Designing a small binder for a Fusobacterium PglD domain

How do you grip a surface made largely of loops? This site on a PglD N-terminal domain-containing protein from Fusobacterium mixes glycines, which offer little besides backbone, with acidic and amide side chains and a few greasy ones. A binder has to cover the nonpolar parts while replacing the hydrogen bonds that the polar parts make with water.

The target sequence: MEEVVLIGAGGHGKVVLDAILSNPKANIKVIGFLDDGNIEEIAGIKKIGNISEWKKYKDKKFHIAIGNNSFREKLAKEIGEERLITIIHKTAYVSNMSEIGKGSYIGAMVVINPESKVGKCSIINTGSIVEHDCEIGDYAHLSYRVLVGSESKISAMTMIDMGRILERKSNI

The starting design, an 84-residue minibinder: MKKDYKKMSEEELKEEILKLAAKIRKELKKKNPGMDSDRLSQLFTEEMEKEAKEDKEIAKQYNGDYLFHYAWYLPDDKIEKLLK

Folding the sequences together gives this model.
């Protein structure tokens, strides 16, 4: 059983929390969330502090559920990437021939096909498809229903808007 | 028209940069009411980076403190408090 502190209680935070709670077989226990906003509880999980208080949870893992790439990167580097866990929605298909970096979120109905690599702390959001032999950089964010054509490269820190179709061998 | 950031204490400078961030956020949300929130947050980051390119005192604080990146996610009441 991996005990996790979730960071962020915005829209993406709710999506990630739902992904964790809907998959009890993943052996993840969310002990609470950190957020600087006014929400005190989501689906029975309580706010346990502001984001700066992450240091109090010395033996816990984290997932940074925040959509902005720059903020996710800064916080990930401060916490330490070894303390970050990847969350994969139970409905996602992730090829055994692919690689997913630490701290990433792979959303509902996502497909990651063979020989593709997703970097650290990247978001592959609801319904997106990463075709074979792609490279998605660190701290990237593919929004909803993005199609990344085969053999494409998406640079670190890149955000791809919802519904985009990138032809094969794209280099962004 | 430019504020003289160089003459501010470090605490005054951080407060002024946070107010700048709050202003940029408010303007972006006002001008783009239908835009996807994650895309809009990227525009916020781009505007803050532009400010940092134009002023070395802003650049030092912006690159050293993740709060300015996170200002996008602060609740509205905290943002309004900063702008008063």
């Amino acid at each position: 059983m991996e005990e996790v502190v979730l960071i962020g209680a915005g829209g993406h935070g709710k999506v990630v929390l739902d992904a964790i709670l809907s998959n009890p077989k993943a052996n993840i226990k969310v002990i609470g969330f950190l957020d600087d906003g006014n929400i005190e509880e989501i689906a029975g999980i309580k706010k346990i502090g502001n984001i700066s208080e992450w240091k109090k949870y010395k033996d816990k893992k984290f997932h940074i559920a925040i959509g902005n790439n720059s903020f996710r990167e800064k916080l990930a580097k401060e916490i330490g990437e070894e303390r970050l866990i990847t969350i994969i929605h139970k409905t996602a298909y992730v090829s055994n021939m692919s690689e997913i970096g630490k701290g990433s979120y792979i959303g509902a109905m996502v497909v990651i096909n063979p020989e593709s690599k997703v970097g650290k702390c990247s978001i592959i959001n609801t319904g997106s498809i990463v075709e074979h032999d792609c490279e998605i950089g660190d701290y990237a964010h593919l929004s909803y229903r993005v199609l990344v054509g085969s053999e494409s490269k998406i640079s670190a820190m890149t955000m791809i808007d919802m519904g985009r179709i990138l032809e094969r061998k794209s280099n962004i | 028209m430019k504020k003289d950031y160089k003459k501010m204490s470090e605490e005054e400078l951080k407060e002024e940069i946070l107010k700048l961030a709050a202003k940029i956020r408010k303007e972006l949300k006002k001008k783009n009411p239908g835009m996807d929130s994650d895309r809009l947050s990227q525009l916020f980051t781009e505007e803050m980076e532009k400010e940092a390119k134009e002023d070395k005192e802003i650049a030092k604080q912006y690159n050293g403190d993740y709060l300015f990146h996170y200002a996008w996610y602060l609740p509205d009441d905290k943002i309004e408090k900063l702008l008063k």

Every complex here is a computer model, and every binding outcome is a prediction drawn from those models. Each round makes substitutions in the best design so far, called the template.

1. Is D36Q/D38S/P75W likely to make the binder stickier? No, likely far less sticky. In the template, the binder's Asp36 rests on the target's Met162, Asp38 on His141 and Met159, and Pro75 on Gly37 and Asn38. The variant cannot be placed reliably, so its contacts are unknown and no single substitution can take the blame. The template stays.

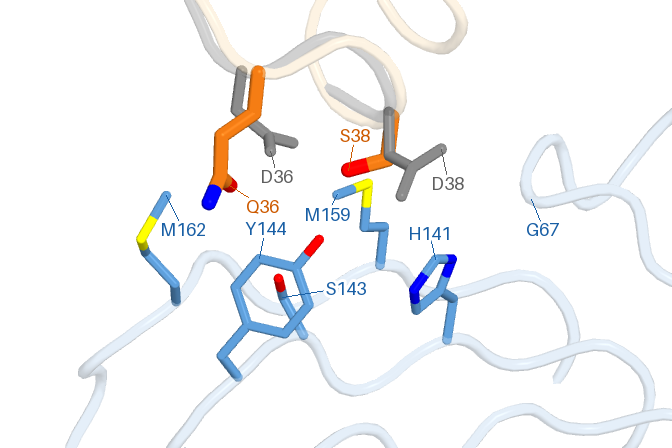
D38S and D36Q overlaid on the template's pose near the target's His141, Met159 and Met162, with old side chains gray, new ones orange and target residues blue. In every panel, a dashed line is a polar contact in that particular model; the description keeps to bonds found in a majority of the models.

2. We want a binder at least as good as the template, so does T45Y/L74H clear that bar? No, it is predicted to fall far short. The binder's Thr45, in helix 2, hydrogen-bonds to the target's Asn68, while Leu74, in a loop, grazes the target's Asp36. The variant has no dependable placement. A tyrosine ring may be too big beside Asn68, though the histidine could also be responsible.

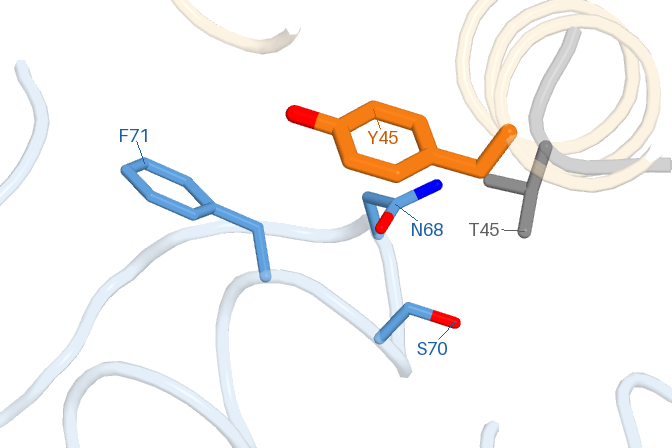
T45Y beside the target's Asn68, Ser70 and Phe71.

3. After N63H/Y70R, does the binder bind more or less avidly? Apparently neither, as predicted binding is about the same. Binder position 63 brushes the target's Lys74 either way. In helix 4, Tyr70 lies against the target's Asp36 and Phe71, and arginine gives up Phe71 but forms a salt bridge with Asp36. Charge pairing may offset the lost aromatic contact. Neither substitution is kept.

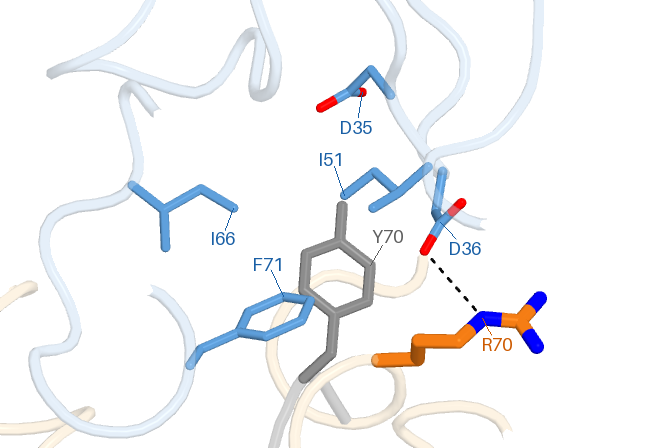
Y70R with the target's Asp35, Asp36 and Phe71.

4. Does R39H weaken or strengthen binding? It weakens it, by prediction. Arg39, in the binder's helix 2, lies along the target's Met159, hydrogen-bonds to its backbone and forms a salt bridge with Asp161. With histidine, the binder's position becomes uncertain. Shorter and mostly uncharged, histidine probably cannot match arginine's reach or its attraction to the acid. Arg39 stays.

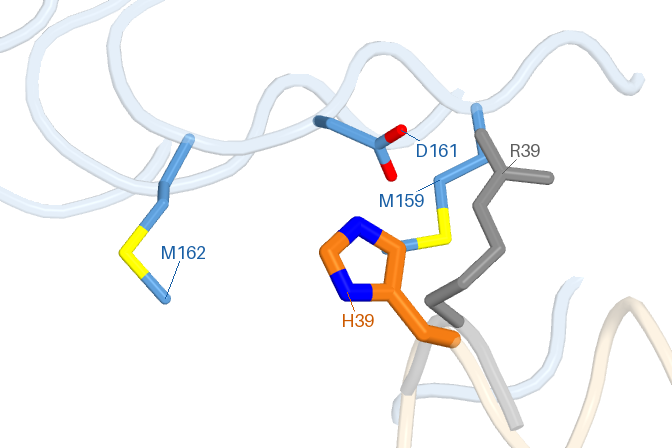
R39H overlaid on the template's pose beside the target's Met159 and Asp161.

5. How would you describe the impact of Y70I/Y73H? Negligible, the models suggest. Binder Ile70 keeps the target's Asp36 but lets go of Phe71. Binder Tyr73 touches the target's Ile66, Asn68 and Phe71 and bonds to the Asn68 backbone, whereas histidine merely skims Gly37. The binder shifts, losing other contacts but gaining hydrogen bonds from its Tyr66 to the target's Trp54 and from its His69 to the target's Asp36. These may compensate, and the template is unchanged.

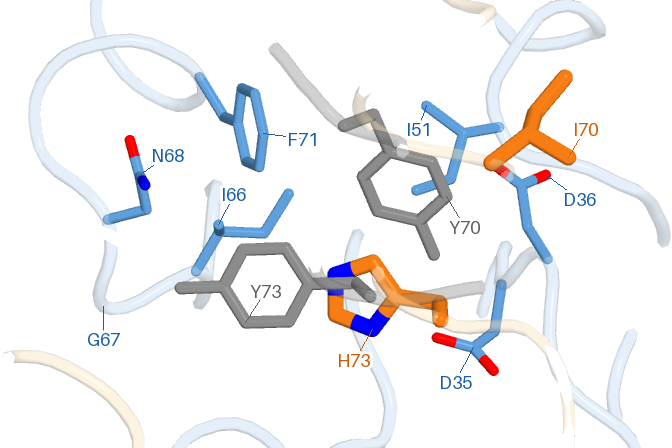
Y73H and Y70I near the target's Asp36, Ile66, Asn68 and Phe71.

6. Which direction does binding move with T45S/K56P/W72A? Sharply upward, in the prediction. Binder Ser45 keeps threonine's hydrogen bond to the target's Asn68, and positions 56 and 72 make no lasting target contact before or after. Elsewhere, the binder's Tyr66 now touches and hydrogen-bonds to the target's Trp54, and its Tyr70 reaches Asp35. Binder Asp38 leaves the target's Met159, and Tyr73 leaves Phe71. Helix 4 may be settling differently, but we cannot say which substitution is responsible. All three enter the template.

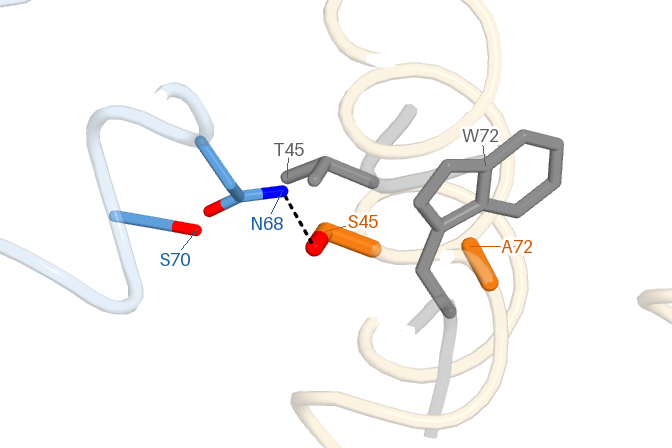
T45S and W72A, with the target's Asn68 and Ser70.

7. Is E49Y/Y66F/Y70H likely to make the binder stickier? No, likely much less sticky. Binder position 49 stays clear of the target. Phe66 lacks the hydroxyl that bonds Tyr66 to the target's Trp54 and Glu78, and it also loses touch with Ile51, Ser52 and Trp54. Binder His70 drops tyrosine's hydrogen bond to the target's Asp35 and its contact with Ile66. The binder's Lys78 also approaches the target's similarly charged Lys47. The missing hydroxyls are plausible culprits, though neither is tested alone, and the variant is set aside.

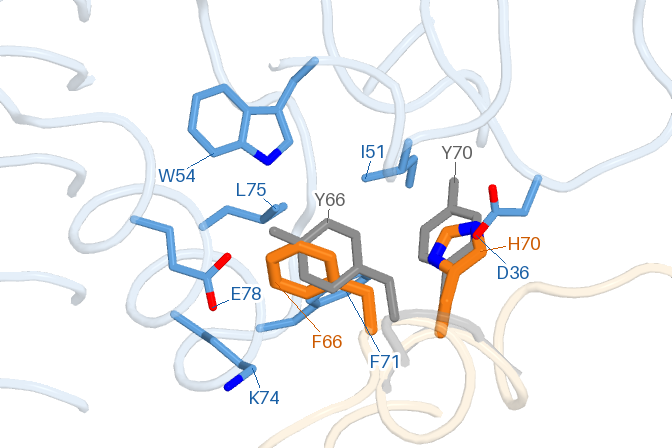
Y66F and Y70H among the target's Asp36, Ile51, Trp54, Phe71 and Glu78.

8. Does D38S hold its own against the template? No, its predicted binding falls far short. The binder's Asp38, in helix 2, sits against the target's Gly67 and His141, and with serine no reliable complex emerges. The aspartate's size or its charge near the histidine may matter. This substitution could also account for round 1, although that used an earlier template. Asp38 stays.

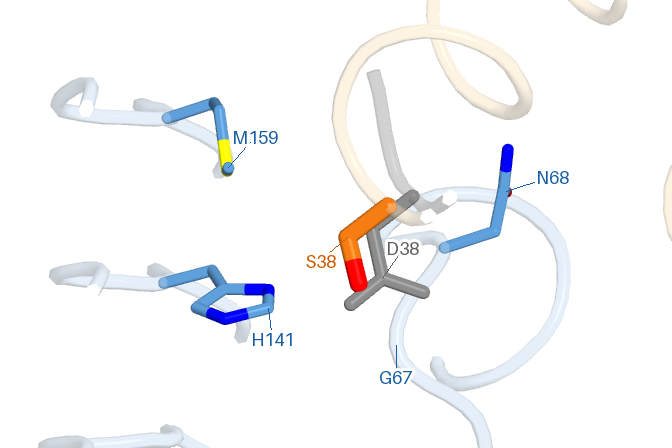
D38S near the target's Gly67 and His141.

9. After L74Q, does the binder bind more or less avidly? Much less avidly, the models say. The binder's Leu74 now rests on the target's Asp36, and glutamine fails to hold that contact. Binder Tyr66 also loses the target's Trp54, and Tyr73 loses Ile66. A nonpolar side chain here may help seat the adjoining helix 4, which would fit the result with histidine in round 2. Leucine is retained.

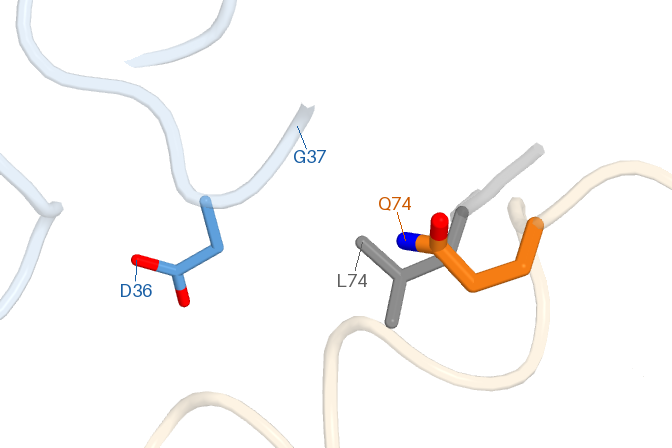
L74Q beside the target's Asp36 and Gly37.

10. Does L67I/D77E weaken or strengthen binding? It is predicted to strengthen it. The binder's Leu67 only grazes the target's Asp36, and isoleucine makes no regular contact. In helix 5, Glu77 hydrogen-bonds to the target's Asn38 just as aspartate does. These contacts do not explain the gain. Both substitutions are carried forward.

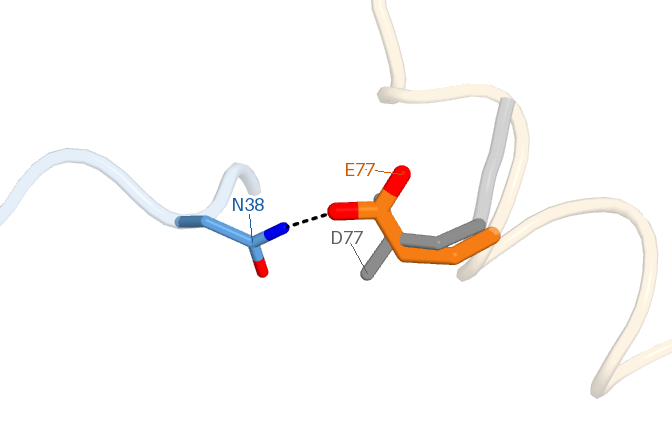
D77E next to the target's Asn38.

11. What impact does S37E have on binding? A positive one, by prediction. Ser37, in the binder's helix 2, has no consistent partner, but glutamate reaches the backbone of the target's Gly11. Glycine leaves its backbone accessible, and a carboxylate is a good acceptor for an amide NH, which probably helps. Binder Gln42 also gains a hydrogen bond to the target's Ser70, while Pro75 loses the target's Asn38 and Lys78 loses its bond to the target's Asp36 backbone. Glu37 joins the template.

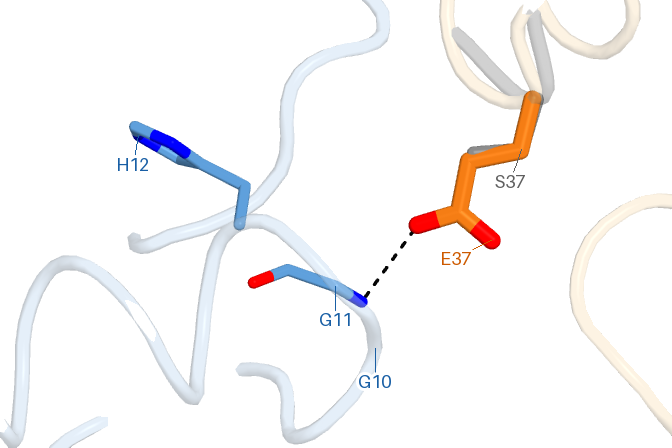
S37E by the target's Gly10, Gly11 and His12.

12. Which way does binding move with Y66I/E77Q? Steeply downward, in the models. The binder's Tyr66 spans the target's Ile51, Ser52, Trp54, Phe71, Lys74, Leu75 and Glu78. Isoleucine keeps only Ser52, Phe71 and Leu75, without the hydrogen bonds to Trp54 and Glu78. Binder position 77 by now just brushes the target's Asn38 with either residue. Losing tyrosine therefore seems the likelier cause, in line with round 7. The template stands.

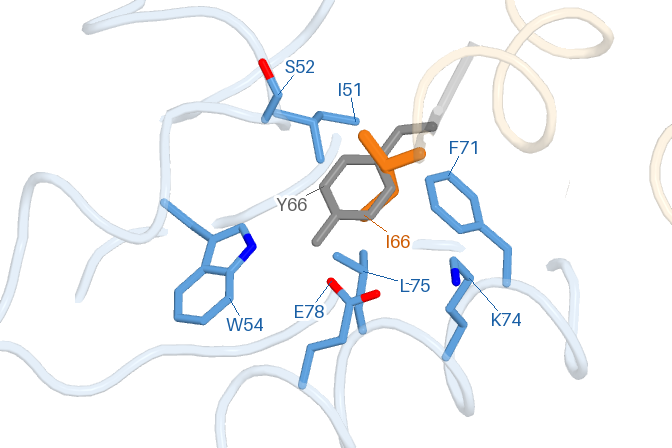
Y66I among the target's Ile51, Trp54, Phe71, Leu75 and Glu78.

13. Is D36H likely to make the binder stickier? No, likely unchanged. The binder's Asp36, in a loop, scarcely meets the target's Tyr144, whereas histidine leans on it and forms a hydrogen bond. Binder Lys78 also regains its bond to the backbone of the target's own Asp36. The added contacts bring no predicted benefit, perhaps because water serves these groups equally well. Histidine is not adopted.

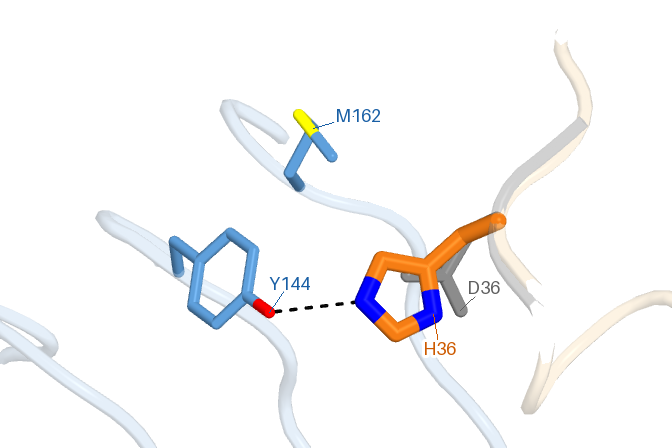
D36H near the target's Tyr144 and Met162.

14. Does E49R at least match the template? No, it is predicted to fall far short. Glu49, in the binder's helix 2, only skims the target's Ser70, and arginine finds no stable partner. Despite some new contacts around the target's Asp36 and Asn38, binder Gln42 loses its hydrogen bond to Ser70 and Tyr73 loses its bond to the Gly67 backbone. The effect seems indirect, and it raises the possibility that E49Y contributed in round 7. Glu49 stays.

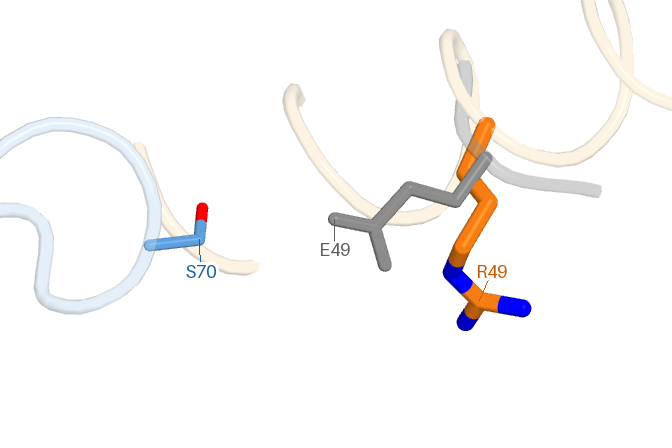
E49R near the target's Ser70.

15. After S41T, does the binder bind more or less avidly? Far less avidly, the prediction says. Like the binder's Ser41, threonine touches the target's Asn68 and hydrogen-bonds to it through both backbone and side chain. Yet binder Glu37 loses its bond to the target's Gly11, Gln42 loses its bond to Ser70, and Tyr70 leaves Ile66. The extra methyl group may nudge helix 2 out of place. Serine is kept.

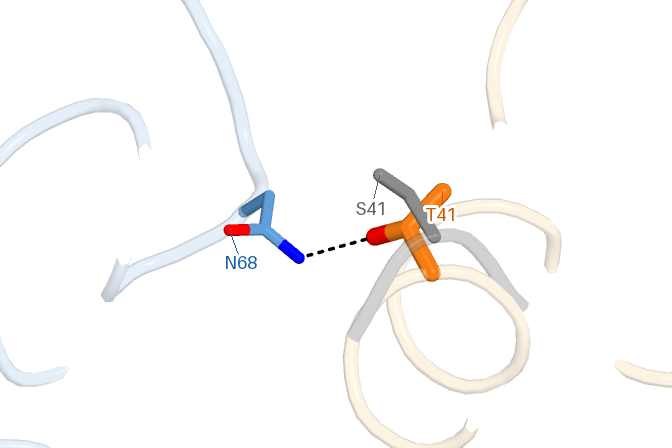
S41T against the target's Asn68.

The best design is the template from round 11, which carries S37E/T45S/K56P/L67I/W72A/D77E. Its interface is modelled with confidence, and it is predicted to bind far better than the starting design.

The final sequence: MKKDYKKMSEEELKEEILKLAAKIRKELKKKNPGMDEDRLSQLFSEEMEKEAKEDPEIAKQYNGDYIFHYAAYLPDEKIEKLLK

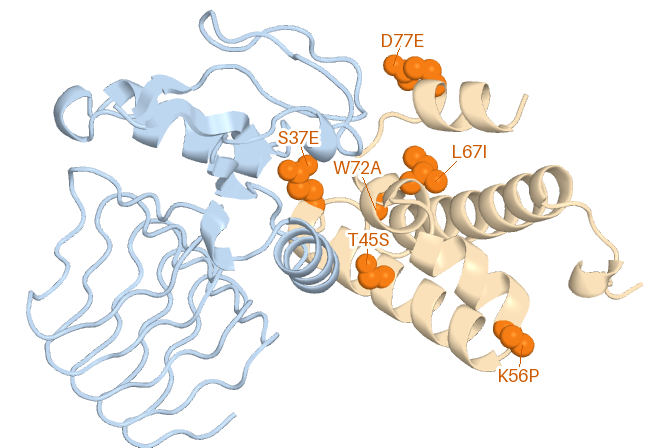
The final complex, with the target pale blue, the binder pale orange and side chains that differ from the start as orange spheres.

So what does this target want? Along the binder's helix 2, the predictions favor polar side chains of the right length: Glu37 for the target's Gly11 backbone, Asp38 against Gly67 and His141, and Arg39 for Met159 and Asp161. Small hydroxyl groups suit the target's Asn68, with serine preferred at binder position 41 and also present at 45 in the best design.

On helix 4, the predictions favor Tyr66, whose ring covers the patch around the target's Phe71 while its hydroxyl bonds to Trp54 and Glu78, with nonpolar Leu74 in the following loop. Binder Tyr70 and Tyr73 also combine ring contacts with hydrogen bonds, although the starting design tolerates replacements there. The models argue against extra bulk facing the target's Asn68, shortening binder residues 38 or 39, replacing Tyr66, a polar residue at 74 and arginine at 49, even though that position hardly meets the target.